Student: A phenylalanine sits on a helix among lysines and a glutamate, at a site on the protein component of bacterial ribonuclease P. How does a nanobody fit around it?

Target: MVPAQNRLKGAKEIKLLFEKGRGAFGILCGIKYRKNNLKISRFAFVVGLKVSKSAVKRNTAKRRLREAVRKHIKETKPGLDVAIIAKQAIIEAKFDQIEKDVVGLFKKIGLL

Starting nanobody: EVQLVESGGGLVQAGGSLRLFCAASGFIFRNFNFAWLRQAPGKRREWVALIDWDGSTKYADSVKDRFTISRDNAKNTVSLQMNSLKPEDTAIYFCARLFLDTPDLWGQGTQVTVSS

The predicted pose of the binder on its target:
């Protein structure tokens, strides 16, 4: 689980990342991020219907993204709000692939 | 102002082609997904085509292989190329911005009329 203080909540705050944030692409997911002026970074996880029509598969993908972030959360730099957005390819991916994609994206944006 | 403005509609004969454009302003265009929808007289608004921020596309079965959705992140535009037009394609065509798979911003629409 991602710690409660590191959870980005609210549709309005997530929409702000889409409207005003910067983006980067990986193979299995993309990210949108924005400076937050806090002493922590916050994370949201987005798995849309076009990733899978199965709620079970979408929830599984979301849990795996959360776990990938949780494993690295203590090493992340503060000050970013980040949305992690699954691509369809994540459904058939192994966890190690998901973790590598997330870590690669975090390094790309200076979060790690 | 956050807005979408469609253009390129008109009257065209069956078998002809038309290209629609959707100009976006007031937000970071490349961050969003977009769709074209259409509404014929007396019918519900229906999905036509969708384009994600990573460039992947989906089409309704009724337009597959005839219509092509595209985006230009440098010009902040979404386009719909419509080939092999049929009278059944007659409708008002709407551009929509998608947030979490739901339209949250609409254009006013552009009329496409396909005559025999």
């Amino acid at each position: 689980m991602v710690p409660a203080q590191n959870r980005l909540k609210g549709a309005k705050e997530i929409k702000l990342l889409f409207e005003k944030g910067r983006g980067a692409f990986g193979i299995l997911c993309g990210i949108k991020y924005r400076k937050n002026n806090l002493k922590i970074s916050r994370f949201a996880f987005v798995v849309g219907l076009k990733v899978s029509k199965s709620a079970v598969k979408r929830n599984t993908a979301k849990r795996r993204l959360r776990e990938a972030v949780r494993k690295h959360i203590k090493e992340t730099k503060p000050g970013l709000d980040v949305a992690i957005i699954a691509k369809q390819a994540i459904i058939e991916a192994k966890f190690d692939q998901i973790e590598k994609d997330v870590v690669g994206l975090f390094k790309k944006i200076g979060l790690l | 102002e956050v807005q979408l403005v469609e253009s390129g509609g008109g009257l065209v004969q069956a078998g002809g082609s038309l290209r629609l454009f959707c100009a976006a302003s007031g937000f970071i265009f490349r961050n969003f997904n977009f769709a074209w929808l259409r509404q014929a007289p007396g019918k519900r608004r229906e999905w036509v085509a969708l384009i994600d921020w990573d460039g992947s596309t989906k089409y309704a079965d009724s337009v597959k292989d005839r219509f092509t959705i595209s985006r230009d992140n440098a010009k902040n535009t979404v386009s719909l190329q419509m080939n092999s037009l049929k009278p059944e394609d007659t409708a008002i065509y709407f551009c929509a911005r998608l947030f979490l798979d739901t339209p949250d911003l609409w254009g006013q629409g552009t009329q496409v009329t396909v005559s025999s």

Tutor: That is the target's F18, and the binder's N31, F32 and F99 all lie against it. Structures and binding effects here are computed, not measured, and may be mistaken. Numbering runs sequentially along each chain rather than by an antibody scheme.

Student: The first round mutates the binder's CDR2 with W53A. The tryptophan rests on the target's F25, G30, K32 and I85. What happens?

Tutor: Computed binding goes down relative to the parent, meaning the best design so far. No reliable pose emerges, probably because a methyl group cannot cover the surface an indole does.

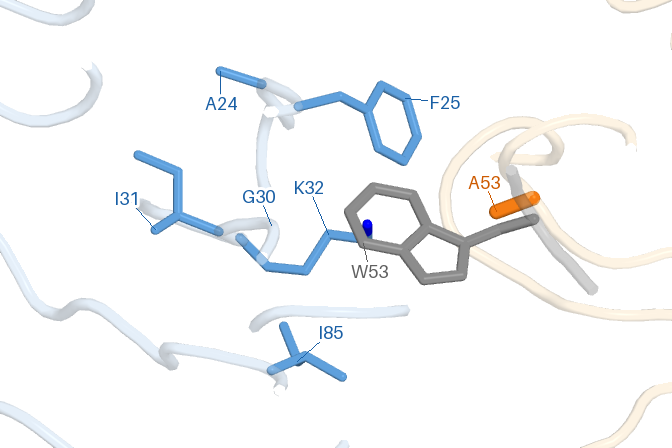
W53A near target F25, G30, K32 and I85, with the old side chain gray, the new one orange and target residues blue. The close-ups each come from a single predicted structure, whose polar contacts are dashed; the description keeps to bonds found in a majority of the models.

Student: In CDR3, R97 forms a salt bridge with target E19 and lies near the like-charged K15. What about R97K?

Tutor: The calculation disfavors it, and the binder's placement becomes uncertain. Since the charge is kept, arginine's reach or its forked tip may be what suits E19.

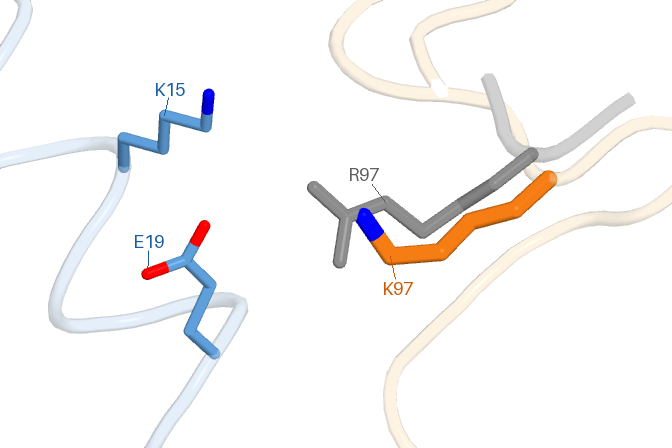
R97K beside target K15 and E19.

Student: D101I replaces a CDR3 aspartate that pairs with target K50 and hydrogen-bonds to the backbone of target L49.

Tutor: Computed binding falls. There is no dependable structure to inspect, but an isoleucine side chain can make neither polar interaction, a plausible cause.

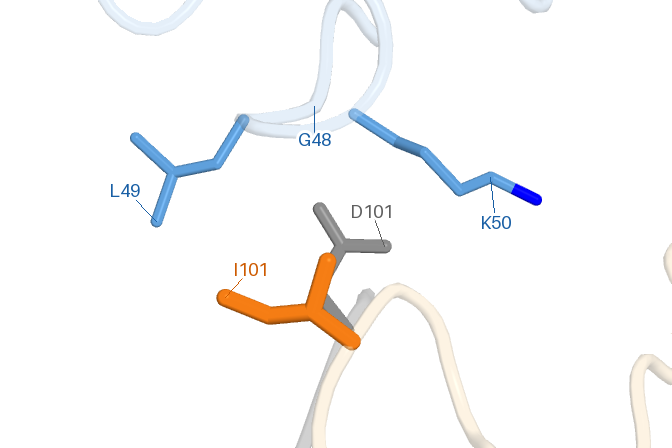
D101I with target G48, L49 and K50.

Student: And F32S in CDR1, where the ring leans on target F18 and E19?

Tutor: It is disfavored by the calculation, with no settled pose. Small, polar serine presumably leaves part of that helix face uncovered.

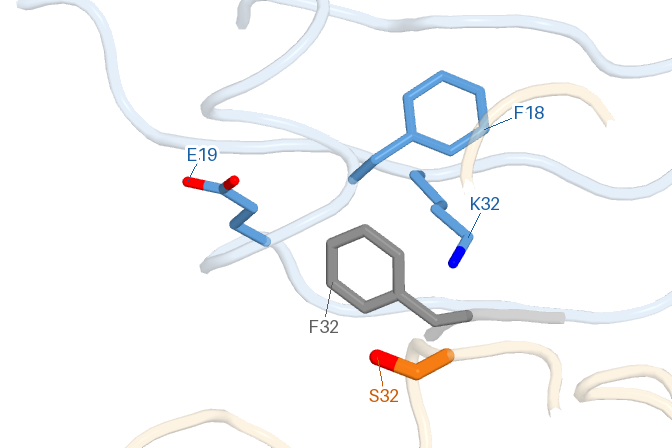
F32S near target F18, E19 and K32.

Student: L100 in CDR3 touches target V46. How does L100F fare?

Tutor: Predicted binding drops, and the complex is too uncertain to read. A rigid ring may fit poorly in leucine's space.

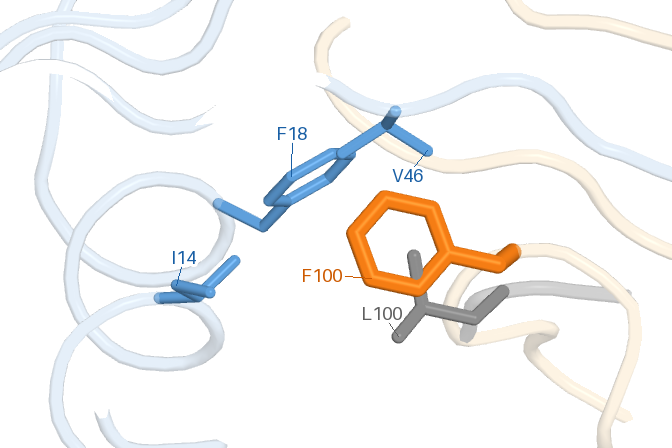
L100F among target I14, F18 and V46.

Student: Back at F32, against target F18 and E19, what does F32L do?

Tutor: It lowers computed binding and leaves the docking unclear. Leucine is still hydrophobic, so this result and serine's suggest that the ring's size or flatness matters.

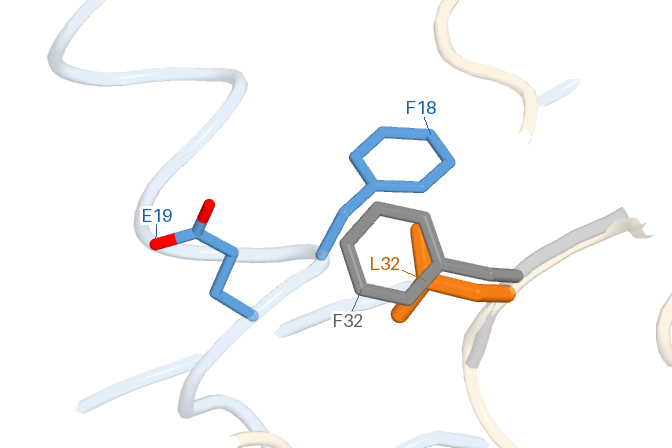
F32L beside target F18 and E19.

Student: W53R puts arginine where tryptophan covers target F25, G30, K32 and I85. And the result?

Tutor: The calculation disfavors it and offers no trustworthy arrangement. Lost indole packing is a likely cost, and a positive charge near K32 could add to it.

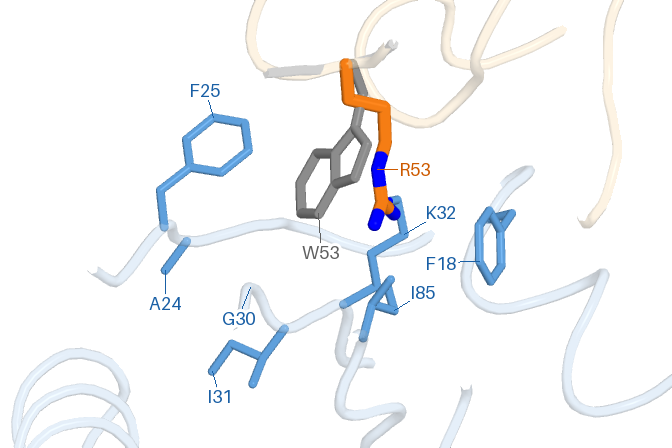
W53R laid onto the parent's pose, near target F25, G30, K32 and I85.

Student: F99 in CDR3 lies against target I14, K15 and F18. What follows from F99V?

Tutor: Computed binding is about unchanged, so the parent keeps F99. Valine only grazes F18. Elsewhere, binder W53 picks up target G23 and binder L100 picks up target I14, while binder I28 and N31 lose their packing against target E19 and K32, respectively. The gains may offset the losses.

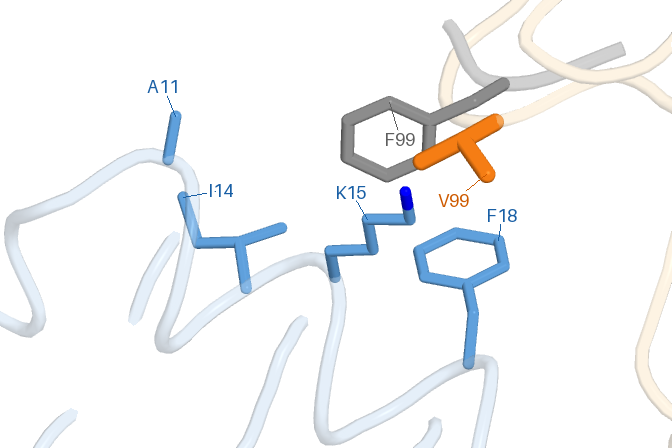
F99V with target A11, I14, K15 and F18.

Student: What of W53F, on that same target patch of F25, G30, K32 and I85?

Tutor: Computed binding goes down, without a well-defined pose. Alanine, arginine and phenylalanine all fall short, which suggests that this patch wants the broad double ring.

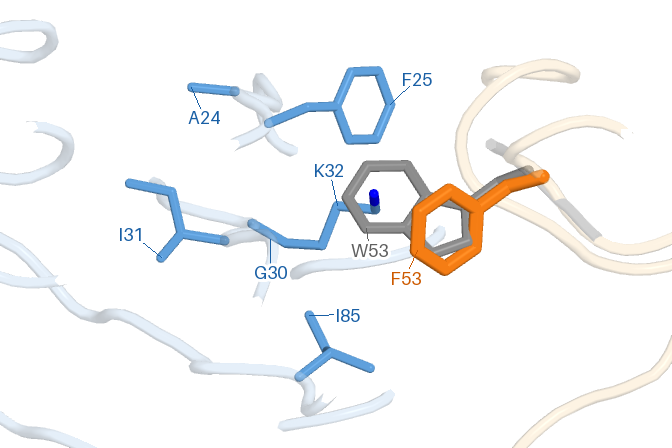
W53F near target F25, G30, K32 and I85.

Student: I28 in CDR1 contacts target E19 and K20, and its backbone hydrogen-bonds to that of E19. What does I28T do?

Tutor: Computed binding goes up, and this becomes the parent. Threonine gives up the packing, keeps the backbone bond and adds a side-chain hydrogen bond to E19's backbone. A hydroxyl seems to suit this polar helix end better than a hydrocarbon.

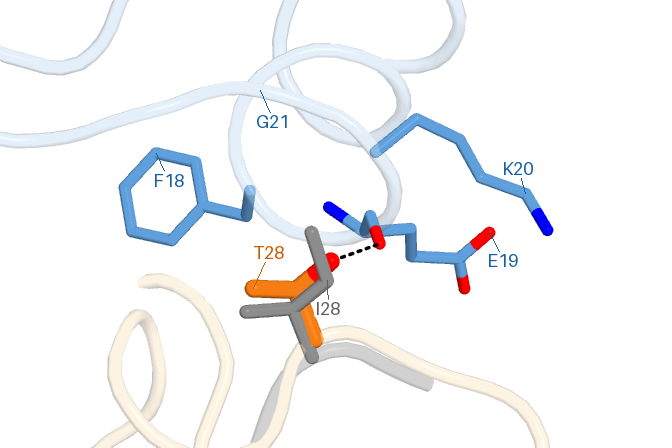
I28T beside target F18, E19, K20 and G21.

Student: D54 in CDR2 rests against target F25. How about D54E?

Tutor: The calculation favors it, so E54 joins T28 in the parent. Glutamate still touches F25 and forms a salt bridge with target K87, although binder D52 loses its bridge to target K50. The extra methylene probably brings the charge within reach of K87.

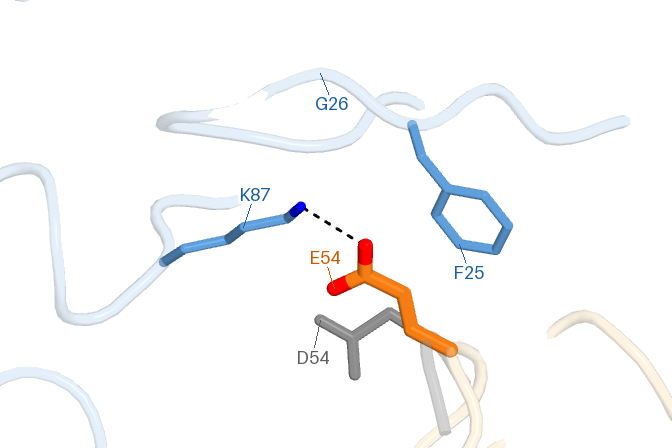
D54E with target F25, G26 and K87.

Student: L98 in CDR3 has no lasting contact with the target. What happens with L98P?

Tutor: Computed binding falls sharply, and the binder cannot be placed reliably. Direct contacts don't explain this. Proline restricts the backbone and removes an amide hydrogen, so it may distort the loop carrying R97 and F99.

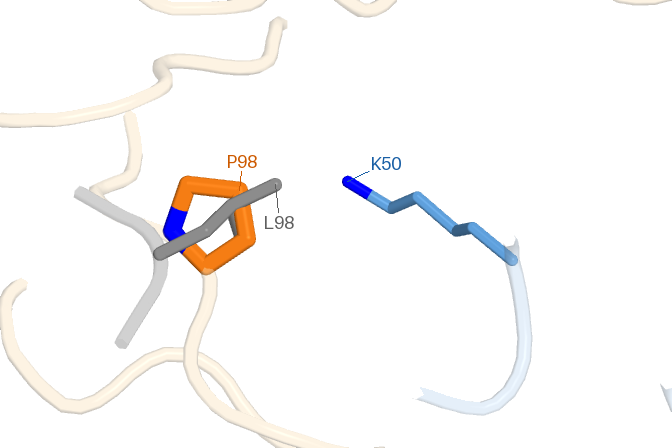
L98P laid onto the parent's pose, with target K50.

Student: This round applies L100F to the parent carrying T28 and E54. The leucine still touches target V46.

Tutor: It is strongly disfavored by the calculation. The ring contacts both V46 and F18 on the target, so the contacts alone don't account for the drop. Its bulk may strain the loop, which would fit both rounds with this mutation.

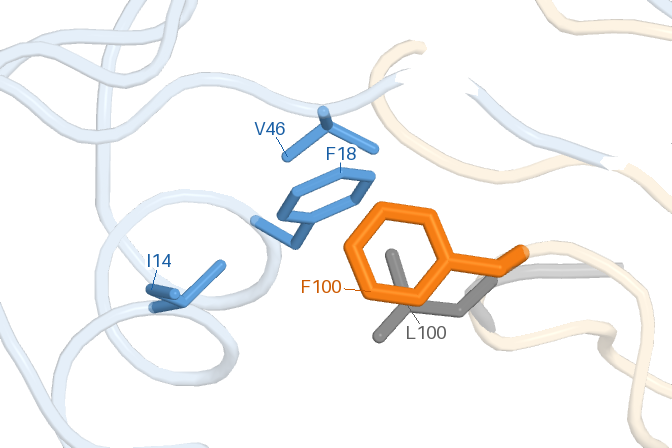
L100F near target I14, F18 and V46.

Student: F99Y adds a hydroxyl to the ring lying on target I14, K15 and F18. Which way does it go?

Tutor: Computed binding rises greatly, and Y99 is carried forward. Tyrosine stays against K15 and F18 and hydrogen-bonds to K15's backbone. That bond probably outweighs the accompanying changes: the I14 contact goes, binder L100 leaves target V46, and binder D104 comes near the like-charged target E19.

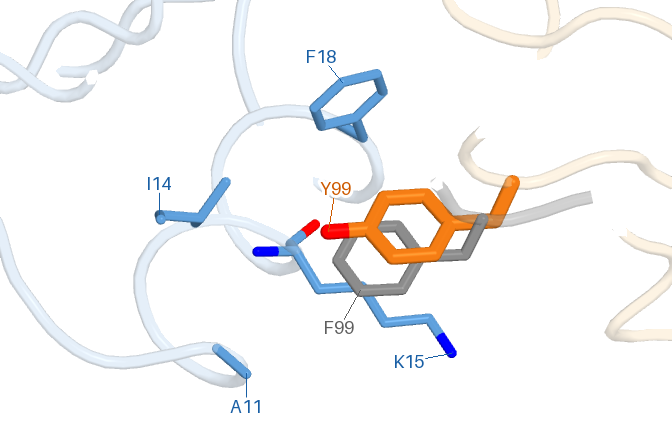
F99Y with target A11, I14, K15 and F18.

Student: And Y99Q, replacing the tyrosine that bonds to target K15 and lies against it and F18?

Tutor: The calculation disfavors it heavily, and no clear pose results. Glutamine can donate hydrogen bonds too, but it is flexible. Given that valine roughly matches phenylalanine, tyrosine's advantage seems to be a donor held in position by a ring.

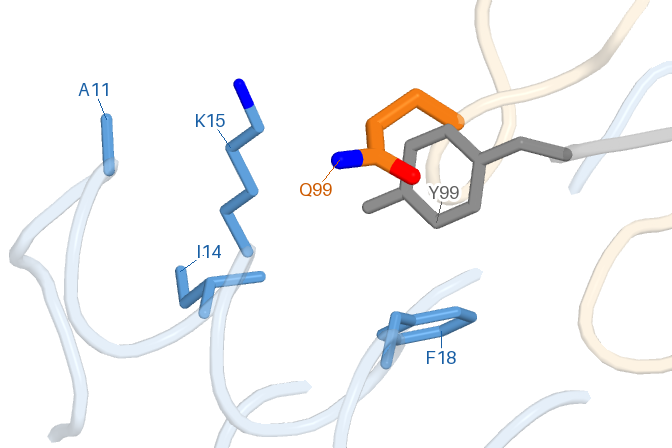
Y99Q near target A11, I14, K15 and F18.

Student: D52 in CDR2 now lacks a consistent partner on the target. What does D52N change?

Tutor: Computed binding stays about level, and the parent retains D52. Asparagine finds no partner either, so the charge here appears to matter little in this parent.

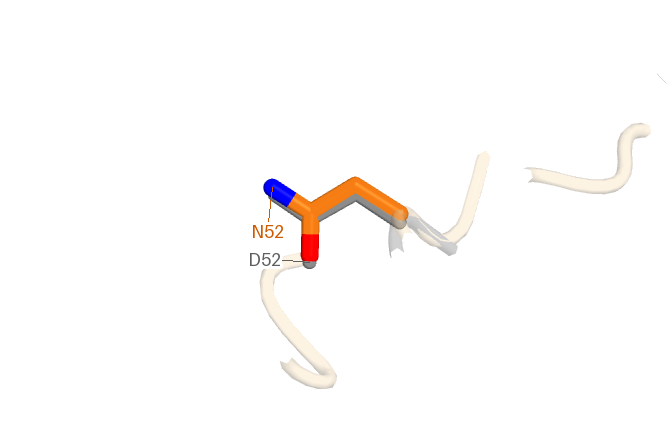
D52N, with no target residue close enough to be drawn.

Student: What about F32I, at the ring that meets target F18 and E19?

Tutor: Computed binding drops steeply, leaving the pose in doubt. Like serine and leucine, isoleucine lacks a flat aromatic face, which is probably what fits against F18.

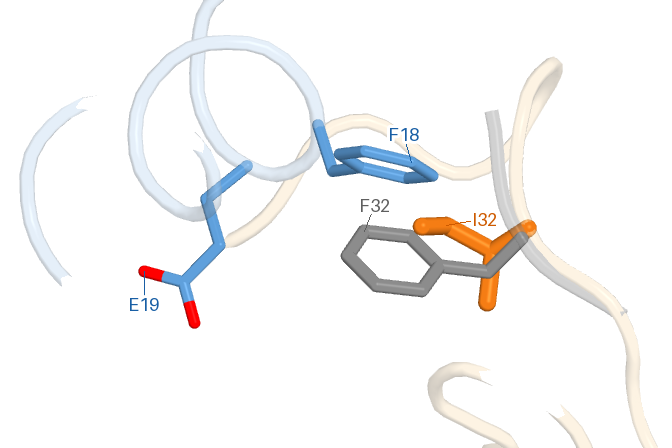
F32I laid onto the parent's pose, beside target F18 and E19.

Student: Which design comes out best overall?

Tutor: The one with I28T, D54E and F99Y. Its computed binding is far above that of the start, and its interface is predicted with confidence.

Final nanobody: EVQLVESGGGLVQAGGSLRLFCAASGFTFRNFNFAWLRQAPGKRREWVALIDWEGSTKYADSVKDRFTISRDNAKNTVSLQMNSLKPEDTAIYFCARLYLDTPDLWGQGTQVTVSS

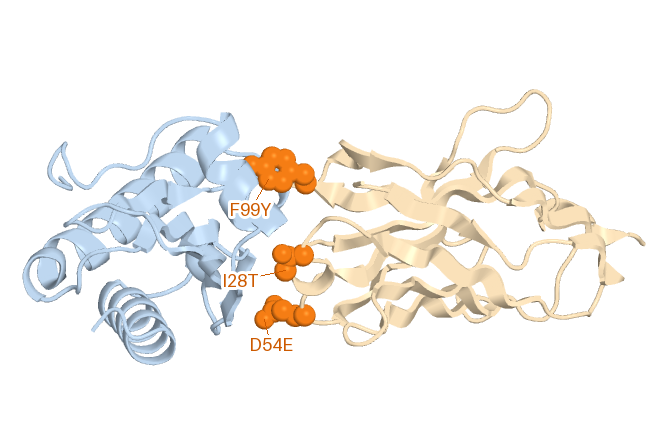
The whole final complex, with the target pale blue, the binder pale orange and the side chains changed by I28T, D54E and F99Y as orange spheres.

Student: So what does this target want from a binder?

Tutor: The predictions favor aromatic packing: the binder's F32 and Y99 against target F18, and its W53 across target G23, A24, F25 and K32. They also favor side chains that hydrogen-bond to the target's backbone, with binder T28 reaching E19 and binder Y99 reaching K15. The binder's N31 does likewise with target F18 and G21, though no mutation tests it.

Among the binder's charged positions, they favor arginine at 97 for target E19, glutamate at 54 for target K87, and aspartate over isoleucine at 101, beside target K50. They argue against shrinking W53, removing the ring at 32, or placing proline at 98, glutamine at 99 or phenylalanine at 100.